Researcher: What surface of the archaeal ribonuclease VapC does this nanobody cover?

Target: MVERKYIDVNVFVYWLVRHPEYGERSREWIRRIENGSRGEYITSALTLHELAVVLSGLAAATLKDPELIWAIVNAVTALPGLEIVPLEKSDHLKAVKLMKEYRLDYEDSLHLAVMLRMRVEKIVSNDTDFDRTPLKRIF

Starting nanobody: DVQLQESGGGLVQAGGSLRLSCAASGSSFGFFLMGWWRQAPGKEREFVARIITARVTQLADSVKGRFTISIDSAENTLALQMNRLKPEDTAVYYCFAASTGRYWGQGTQVTVSS

Predicted complex (target, then binder):
């Protein structure tokens, strides 16, 4: 059985902005997702929101621009090997405990809460803050 | 450092056409987004057209069917083909690009006479 991997927002950001240092590595992860079986790669609804915030700011736009938001969201939701899971009330409540336990911010703690609920132990991320958690971080 | 240089502006009669170009220098990796905004006298700068990830094109409603945006295969030259121009298209047209930063050109004047 292939162990599932959770994809952090920075992978999608680096891919889409064509980051000079991390863009190619992130593109290789996207190719794996495109070729993967459904469910091998997951992320959460939080990731879509975070991506929209980051890229709309770079685009000299706001979250009131539905055509831009569609383009950003569609780039990720169209990836065939990627499952996008909802946020649940329990994730938000758990995240508050995880903030204290692992000294994480709220968004990182929400990602961790989703991963614990989904029983996913590997995260694809350039964010070293996840090294303080039980997760295995790869990039 | 990234620099954007517009060209192709000028005076044209209503119903005519112009082609704007924007040459980008200082980036070897391309851009998340390139596009055109415009500013008419006494108005705020407004979106005209953009290309996202060199693939997805979007146009403001006021120019759909009349304007076409494109980018060359090297992703260094953005073009705006403007057909069936109207006096209300009169504005300074600005090239814009975004990657890890945001970059604006100096603008090129387009004037459409009746």
């Amino acid at each position: 059985m292939v162990e599932r991997k959770y994809i952090d927002v920075n992978v999608f950001v680096y891919w889409l902005v064509r980051h000079p240092e991390y863009g190619e590595r992130s593109r290789e992860w996207i190719r794996r997702i495109e070729n993967g079986s459904r469910g091998e790669y997951i992320t959460s609804a939080l990731t879509l929101h975070e991506l929209a915030v980051v890229l709309s700011g770079l685009a000299a736009a706001t979250l009131k621009d539905p055509e831009l938001i569609w383009a950003i969201v569609n780039a990720v939701t169209a990836l065939p090997g990627l499952e996008i899971v909802p946020l649940e009330k329990s994730d938000h409540l758990k995240a508050v405990k995880l903030m204290k336990e692992y000294r994480l911010d709220y968004e990182d703690s929400l990602h961790l809460a989703v991963m614990l609920r989904m029983r996913v132990e590997k995260i694809v991320s350039n964010d070293t803050d996840f090294d303080r958690t039980p997760l295995k971080r790869i990039f | 450092d990234v620099q954007l240089q517009e060209s192709g502006g000028g005076l044209v009669q209503a119903g005519g056409s112009l082609r704007l170009s924007c040459a980008a220098s200082g980036s070897s990796f391309g851009f998340f987004l390139m596009g055109w905004w415009r500013q008419a006298p006494g108005k705020e700068r407004e979106f005209v057209a953009r290309i996202i990830t060199a693939r997805v094109t979007q146009l403001a409603d006021s120019v759909k069917g009349r304007f076409t945006i494109s980018i060359d295969s090297a992703e260094n030259t953005l073009a705006l083909q403007m057909n069936r121009l109207k006096p209300e298209d009169t504005a300074v047209y600005y090239c814009f690009a975004a990657s890890t930063g945001r970059y604006w050109g100096q603008g090129t004047q387009v004037t459409v006479s009746s």

Modeller: A largely hydrophobic patch of helices and loops, with the target's Arg18, Asp65 and Glu67 supplying charge. Numbering runs sequentially along each chain, without an antibody scheme. All structures and outcomes here are computed, not measured.

Researcher: Is binding diminished by changing isoleucine 52 to tyrosine, in CDR2?

Modeller: Yes, predicted binding is greatly diminished. Isoleucine rests against the target's Leu68, whereas the tyrosine design has no reliable docked structure. The larger ring may not fit.

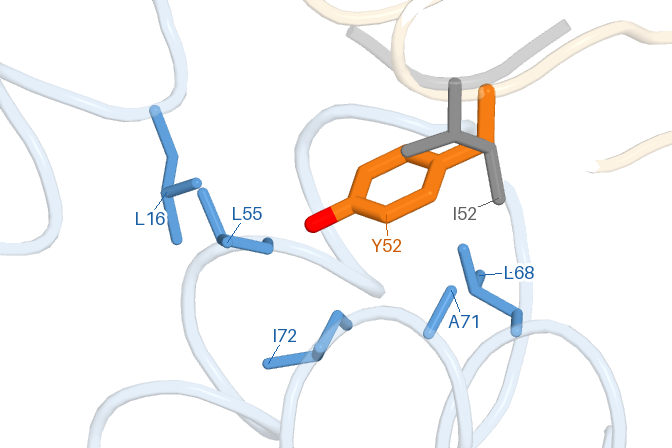
Isoleucine 52 to tyrosine near target Leu68 and Ile72, with the old side chain gray, the new one orange and target residues blue. Only one of the repeated predictions is pictured each time, with dashes for its possible hydrogen bonds; the text counts only contacts that most of the models share.

Researcher: Would phenylalanine 31 to tyrosine, arginine 50 to leucine and arginine 102 to glycine together strengthen the grip?

Modeller: No, the modelled grip weakens, and the pose becomes uncertain. In the parent sequence, Phe31 grazes the target's Arg18, Arg50 forms a salt bridge with its Asp65, and Arg102 lies against its Leu58 and Ala60. Losing either arginine could matter, but the changes can't be separated.

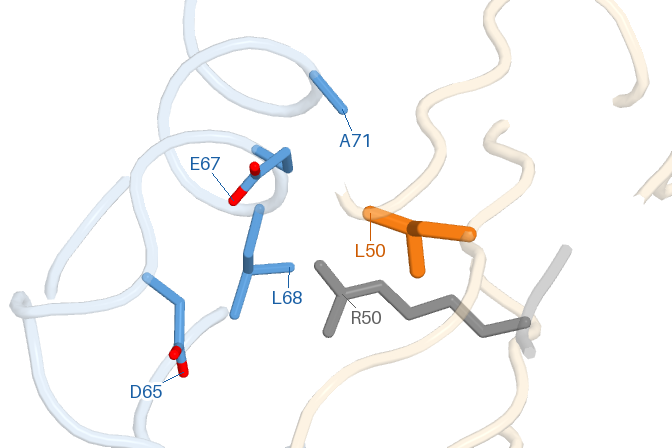
Arginine 50 to leucine, near target Asp65 and Leu68.

Researcher: Are phenylalanine 29 to tyrosine, glycine 30 to tyrosine and serine 99 to threonine bad news?

Modeller: Yes, predicted binding suffers. Tyr30 meets the target's Arg18 and Thr99 hydrogen-bonds to its Val17 backbone. However, position 29 leaves the target's Pro20, and the salt bridge from binder Glu75 to Arg18 disappears. The losses may outweigh the gains.

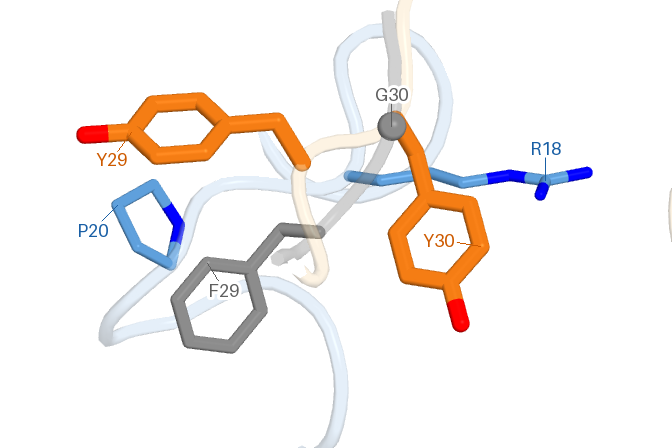
Phenylalanine 29 and glycine 30 to tyrosine, near target Arg18 and Pro20.

Researcher: Do phenylalanine 29 to aspartate, phenylalanine 31 to glutamate and threonine 100 to tryptophan push affinity up or down?

Modeller: Far down, by prediction, with no dependable pose. Two CDR1 rings near the target's Arg18 and Pro20 become acids, while the small threonine against its His19 becomes bulky. Any of these could contribute.

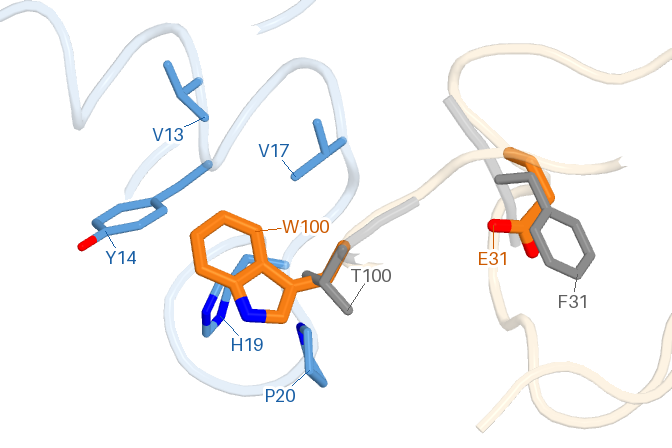
Threonine 100 to tryptophan and phenylalanine 31 to glutamate, near target Val17, His19 and Pro20.

Researcher: How do phenylalanine 29 to aspartate, glycine 30 to serine and serine 99 to asparagine affect recognition?

Modeller: Predicted recognition suffers badly, and the complex can't be placed with confidence. The original glycine and serine only brush the target, while Phe29 contacts its Pro20. Aspartate 29 is shared with the previous design, making it a suspect, though it is never tried alone.

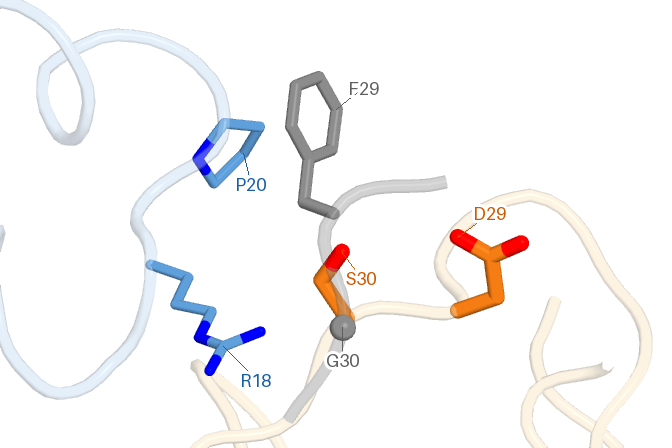
Phenylalanine 29 to aspartate and glycine 30 to serine, laid onto the parent's pose near target Arg18 and Pro20.

Researcher: Does arginine 50 to tryptophan diminish binding?

Modeller: Yes, binding is predicted to fall, and no convincing pose emerges. Arginine both pairs with the target's Asp65 and leans on its Leu68. Tryptophan, like leucine earlier, offers hydrophobic surface without charge, which suggests the salt bridge matters.

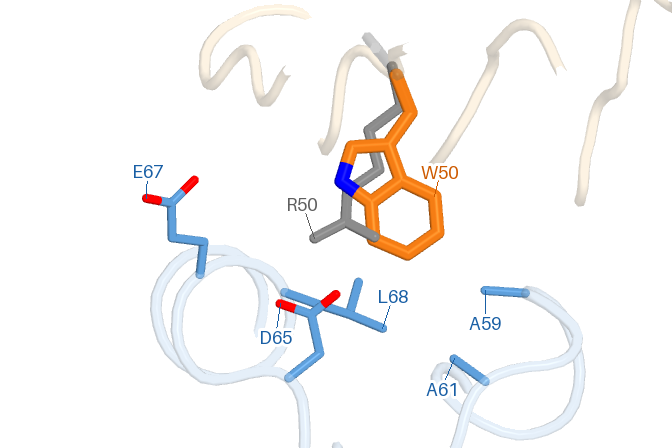
Arginine 50 to tryptophan, near target Asp65 and Leu68.

Researcher: Would threonine 53 to methionine tighten the hold?

Modeller: No, predicted binding stays roughly where it was. Threonine hardly reaches the target's Leu16 and Arg18, while methionine settles against its Leu16, Ala71 and Ile72. Binder Phe96 loses target Ala59, though, and the added packing brings no clear gain.

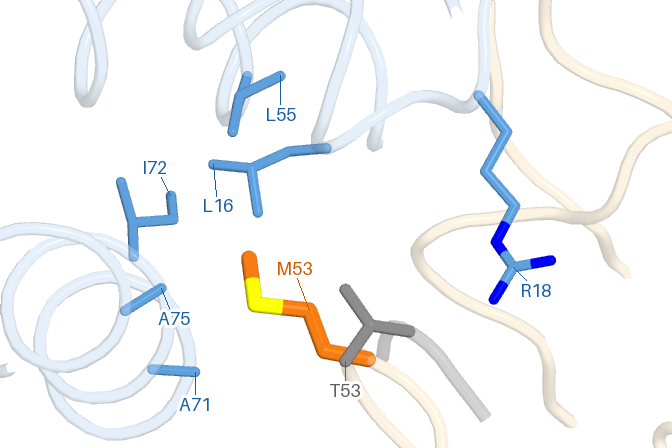
Threonine 53 to methionine, near target Leu16, Ala71 and Ile72.

Researcher: Is phenylalanine 29 to glutamine bad news?

Modeller: No, the prediction is neutral. The contact with the target's Pro20 gives way to packing against its Arg18 and a backbone hydrogen bond to that residue. A ring seems dispensable here.

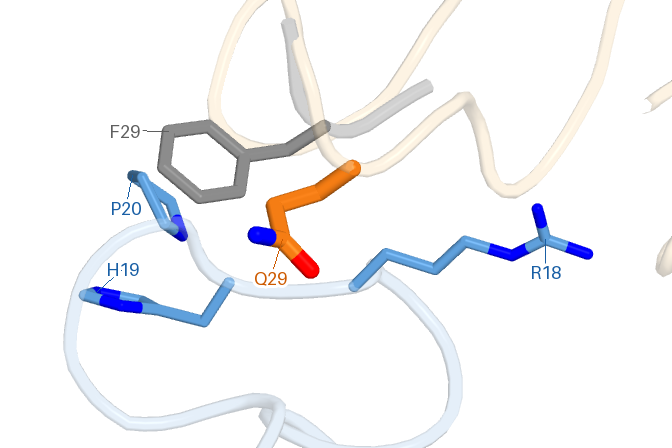
Phenylalanine 29 to glutamine, near target Arg18 and Pro20.

Researcher: Which way does leucine 33 to phenylalanine move affinity?

Modeller: Down, in the model. Leucine in this CDR1 position sits against the target's Ala59, and with phenylalanine the pose is unresolved. Both are hydrophobic, so size or shape is the likely problem.

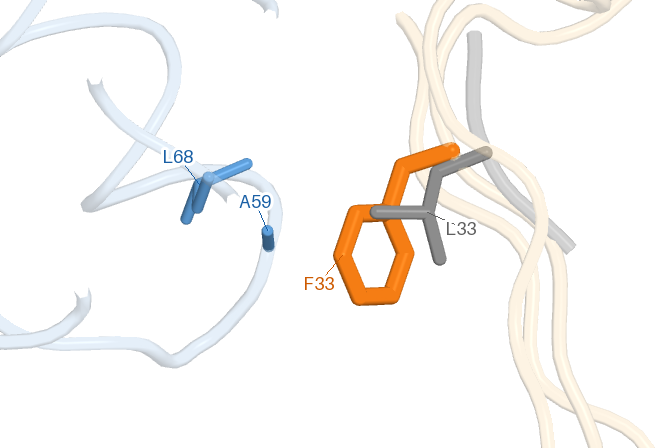
Leucine 33 to phenylalanine, near target Ala59 and Leu68.

Researcher: What does threonine 53 to leucine do for recognition?

Modeller: Predicted recognition improves, and this becomes the parent sequence. Leucine turns a glancing contact into packing against the target's Leu16 and Ala71. Binder Arg102 gains a hydrogen bond to the target's Gly57 backbone, although the Glu75 salt bridge and the contact of Phe96 with target Ala59 are lost. Methionine is hydrophobic too, so leucine's branched, less flexible shape may be the advantage.

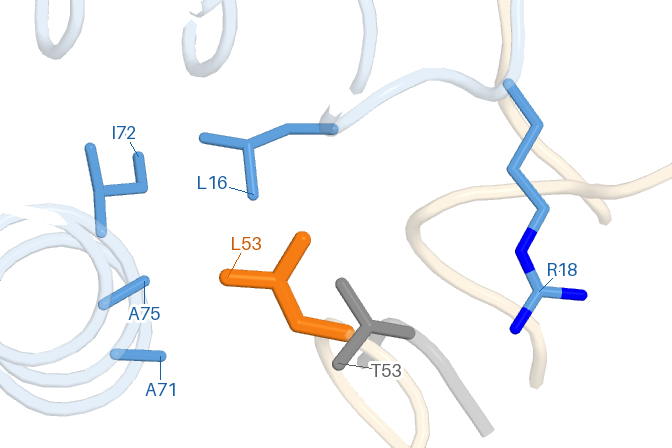
Threonine 53 to leucine, near target Leu16 and Ala71.

Researcher: Is binding diminished by glutamine 58 to asparagine, glycine 101 to arginine and arginine 102 to glutamine?

Modeller: No, predicted binding is enhanced, and all three join the parent sequence. Asn58 adds a hydrogen bond to its contact with the target's Glu67. Arg101 just skims the target's Leu58, and Gln102 keeps the arginine's contacts, including the Gly57 bond. Binder Leu33 and Phe96 regain target Ala59, while Leu53 loses target Ala71. No single change can take the credit.

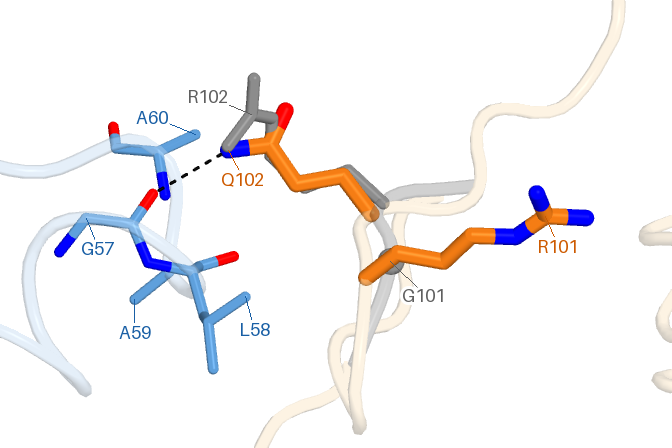
Arginine 102 to glutamine and glycine 101 to arginine, near target Gly57, Leu58 and Ala60.

Researcher: Would isoleucine 52 to asparagine strengthen the grip?

Modeller: No, the predicted grip weakens sharply. Isoleucine fits against the target's Leu68 and Ala71, which polar asparagine scarcely reaches, and neighbouring binder residues 56 and 58 lose packing too. Taken with the tyrosine design, this suggests a need for a medium-sized aliphatic side chain.

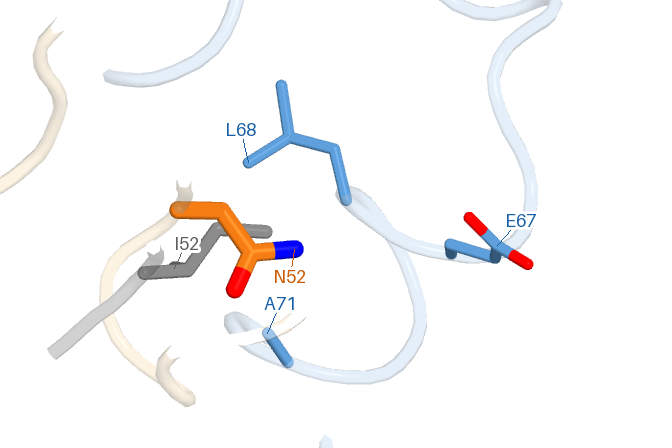
Isoleucine 52 to asparagine, near target Glu67, Leu68 and Ala71.

Researcher: Is glycine 30 to phenylalanine bad news?

Modeller: Yes, modelled binding suffers. The ring gains contact with the target's Arg18, but hydrogen bonds from binder Asn58 and Ser99 vanish, as does Leu33's packing. Every design replacing this glycine fares worse, so CDR1 may need its flexibility, though only this one isolates the position.

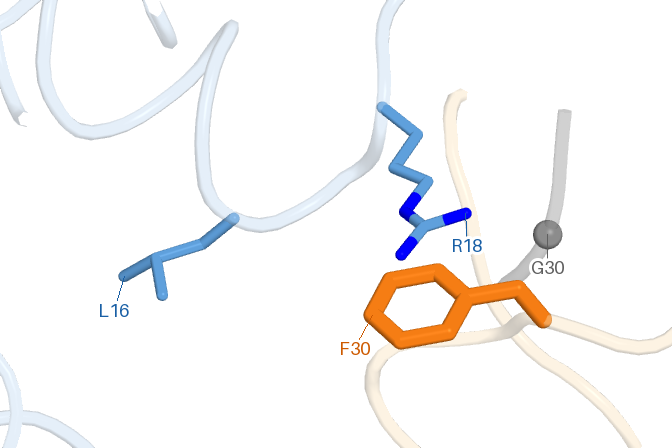
Glycine 30 to phenylalanine, near target Leu16 and Arg18.

Researcher: Do phenylalanine 31 to tyrosine, phenylalanine 32 to leucine and phenylalanine 96 to tyrosine send affinity up or down?

Modeller: Down, according to the prediction. Tyr31 hydrogen-bonds to the target's Arg18, and Tyr96 to its Ala59 backbone. But position 96 gives up its packing, the smaller Leu32 misses target Val17, and binder Asn58 and Ser99 lose their hydrogen bonds. The new polar contacts apparently don't compensate.

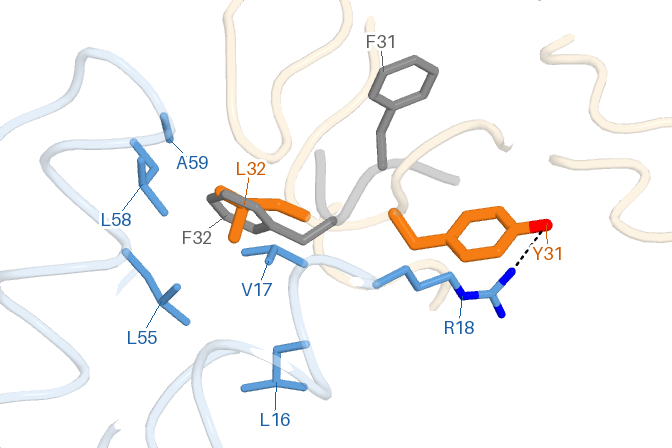
Phenylalanine 32 to leucine and phenylalanine 31 to tyrosine, near target Val17, Arg18 and Leu55.

Researcher: How does valine 56 to isoleucine affect recognition?

Modeller: Recognition is predicted to improve, so the parent sequence takes this change. Both CDR2 side chains rest on the target's Ala71, and binder Phe32 loses target Leu58. The contacts don't explain the gain, although the extra carbon may cover Ala71 more snugly.

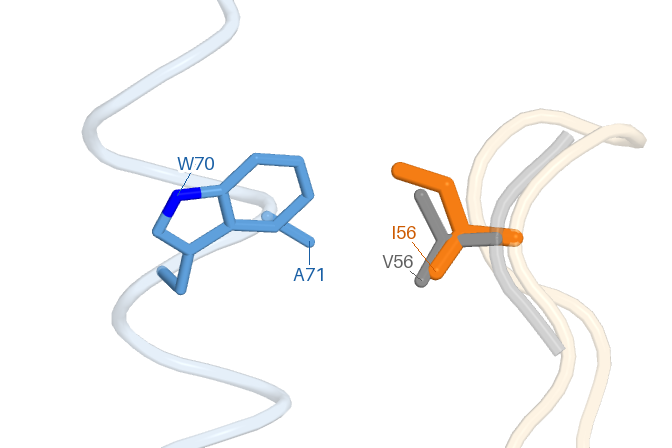
Valine 56 to isoleucine, near target Trp70 and Ala71.

Researcher: Does glutamine 102 to alanine diminish binding?

Modeller: Yes, predicted binding drops. Glutamine in this CDR3 position bonds to the target's Gly57 backbone and lies along its Leu58. Alanine loses the bond and nearly all that packing, probably because it is too short.

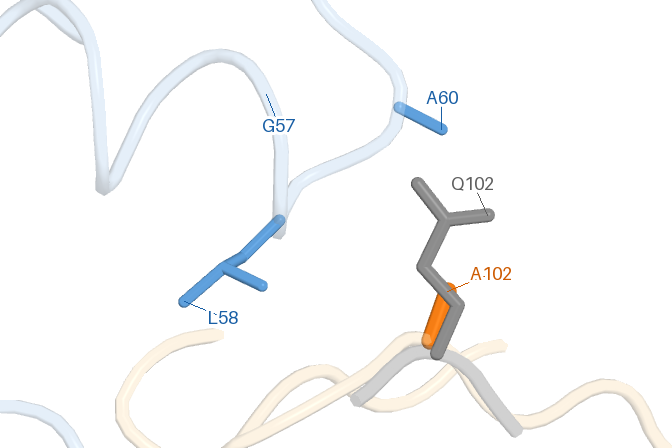
Glutamine 102 to alanine, near target Gly57, Leu58 and Ala60.

Researcher: Which design is best overall?

Modeller: The one carrying Leu53, Ile56, Asn58, Arg101 and Gln102. Its predicted binding is far better than the starting nanobody's, with a confidently modelled interface.

Final nanobody: DVQLQESGGGLVQAGGSLRLSCAASGSSFGFFLMGWWRQAPGKEREFVARIILARITNLADSVKGRFTISIDSAENTLALQMNRLKPEDTAVYYCFAASTRQYWGQGTQVTVSS

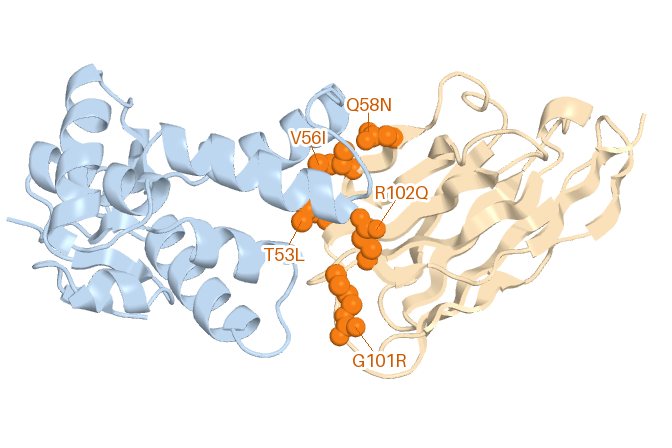
The final complex, with the target pale blue, the binder pale orange and side chains that differ from the start as orange spheres.

Researcher: What does this target want from a binder?

Modeller: The predictions favor closely fitted hydrophobic side chains. In CDR2, Ile52, Leu53 and Ile56 cover the target's Leu68, Leu16 and Ala71. Binder Phe32 meets target Val17, Leu55 and Ile72, while binder Leu33 and Phe96 share target Ala59.

Around these, they favor a positive Arg50 facing target Asp65 and a long, hydrogen-bonding residue at 102 reaching target Gly57. Binder Asn58 and Ser99 add hydrogen bonds to target Glu67 and Val17, though neither is tested alone.

They argue against rings at binder positions 30, 33, 50 and 52, asparagine at 52 and alanine at 102, and less certainly against acids in CDR1. A new contact seems worthwhile only when the rest of the interface stays largely intact.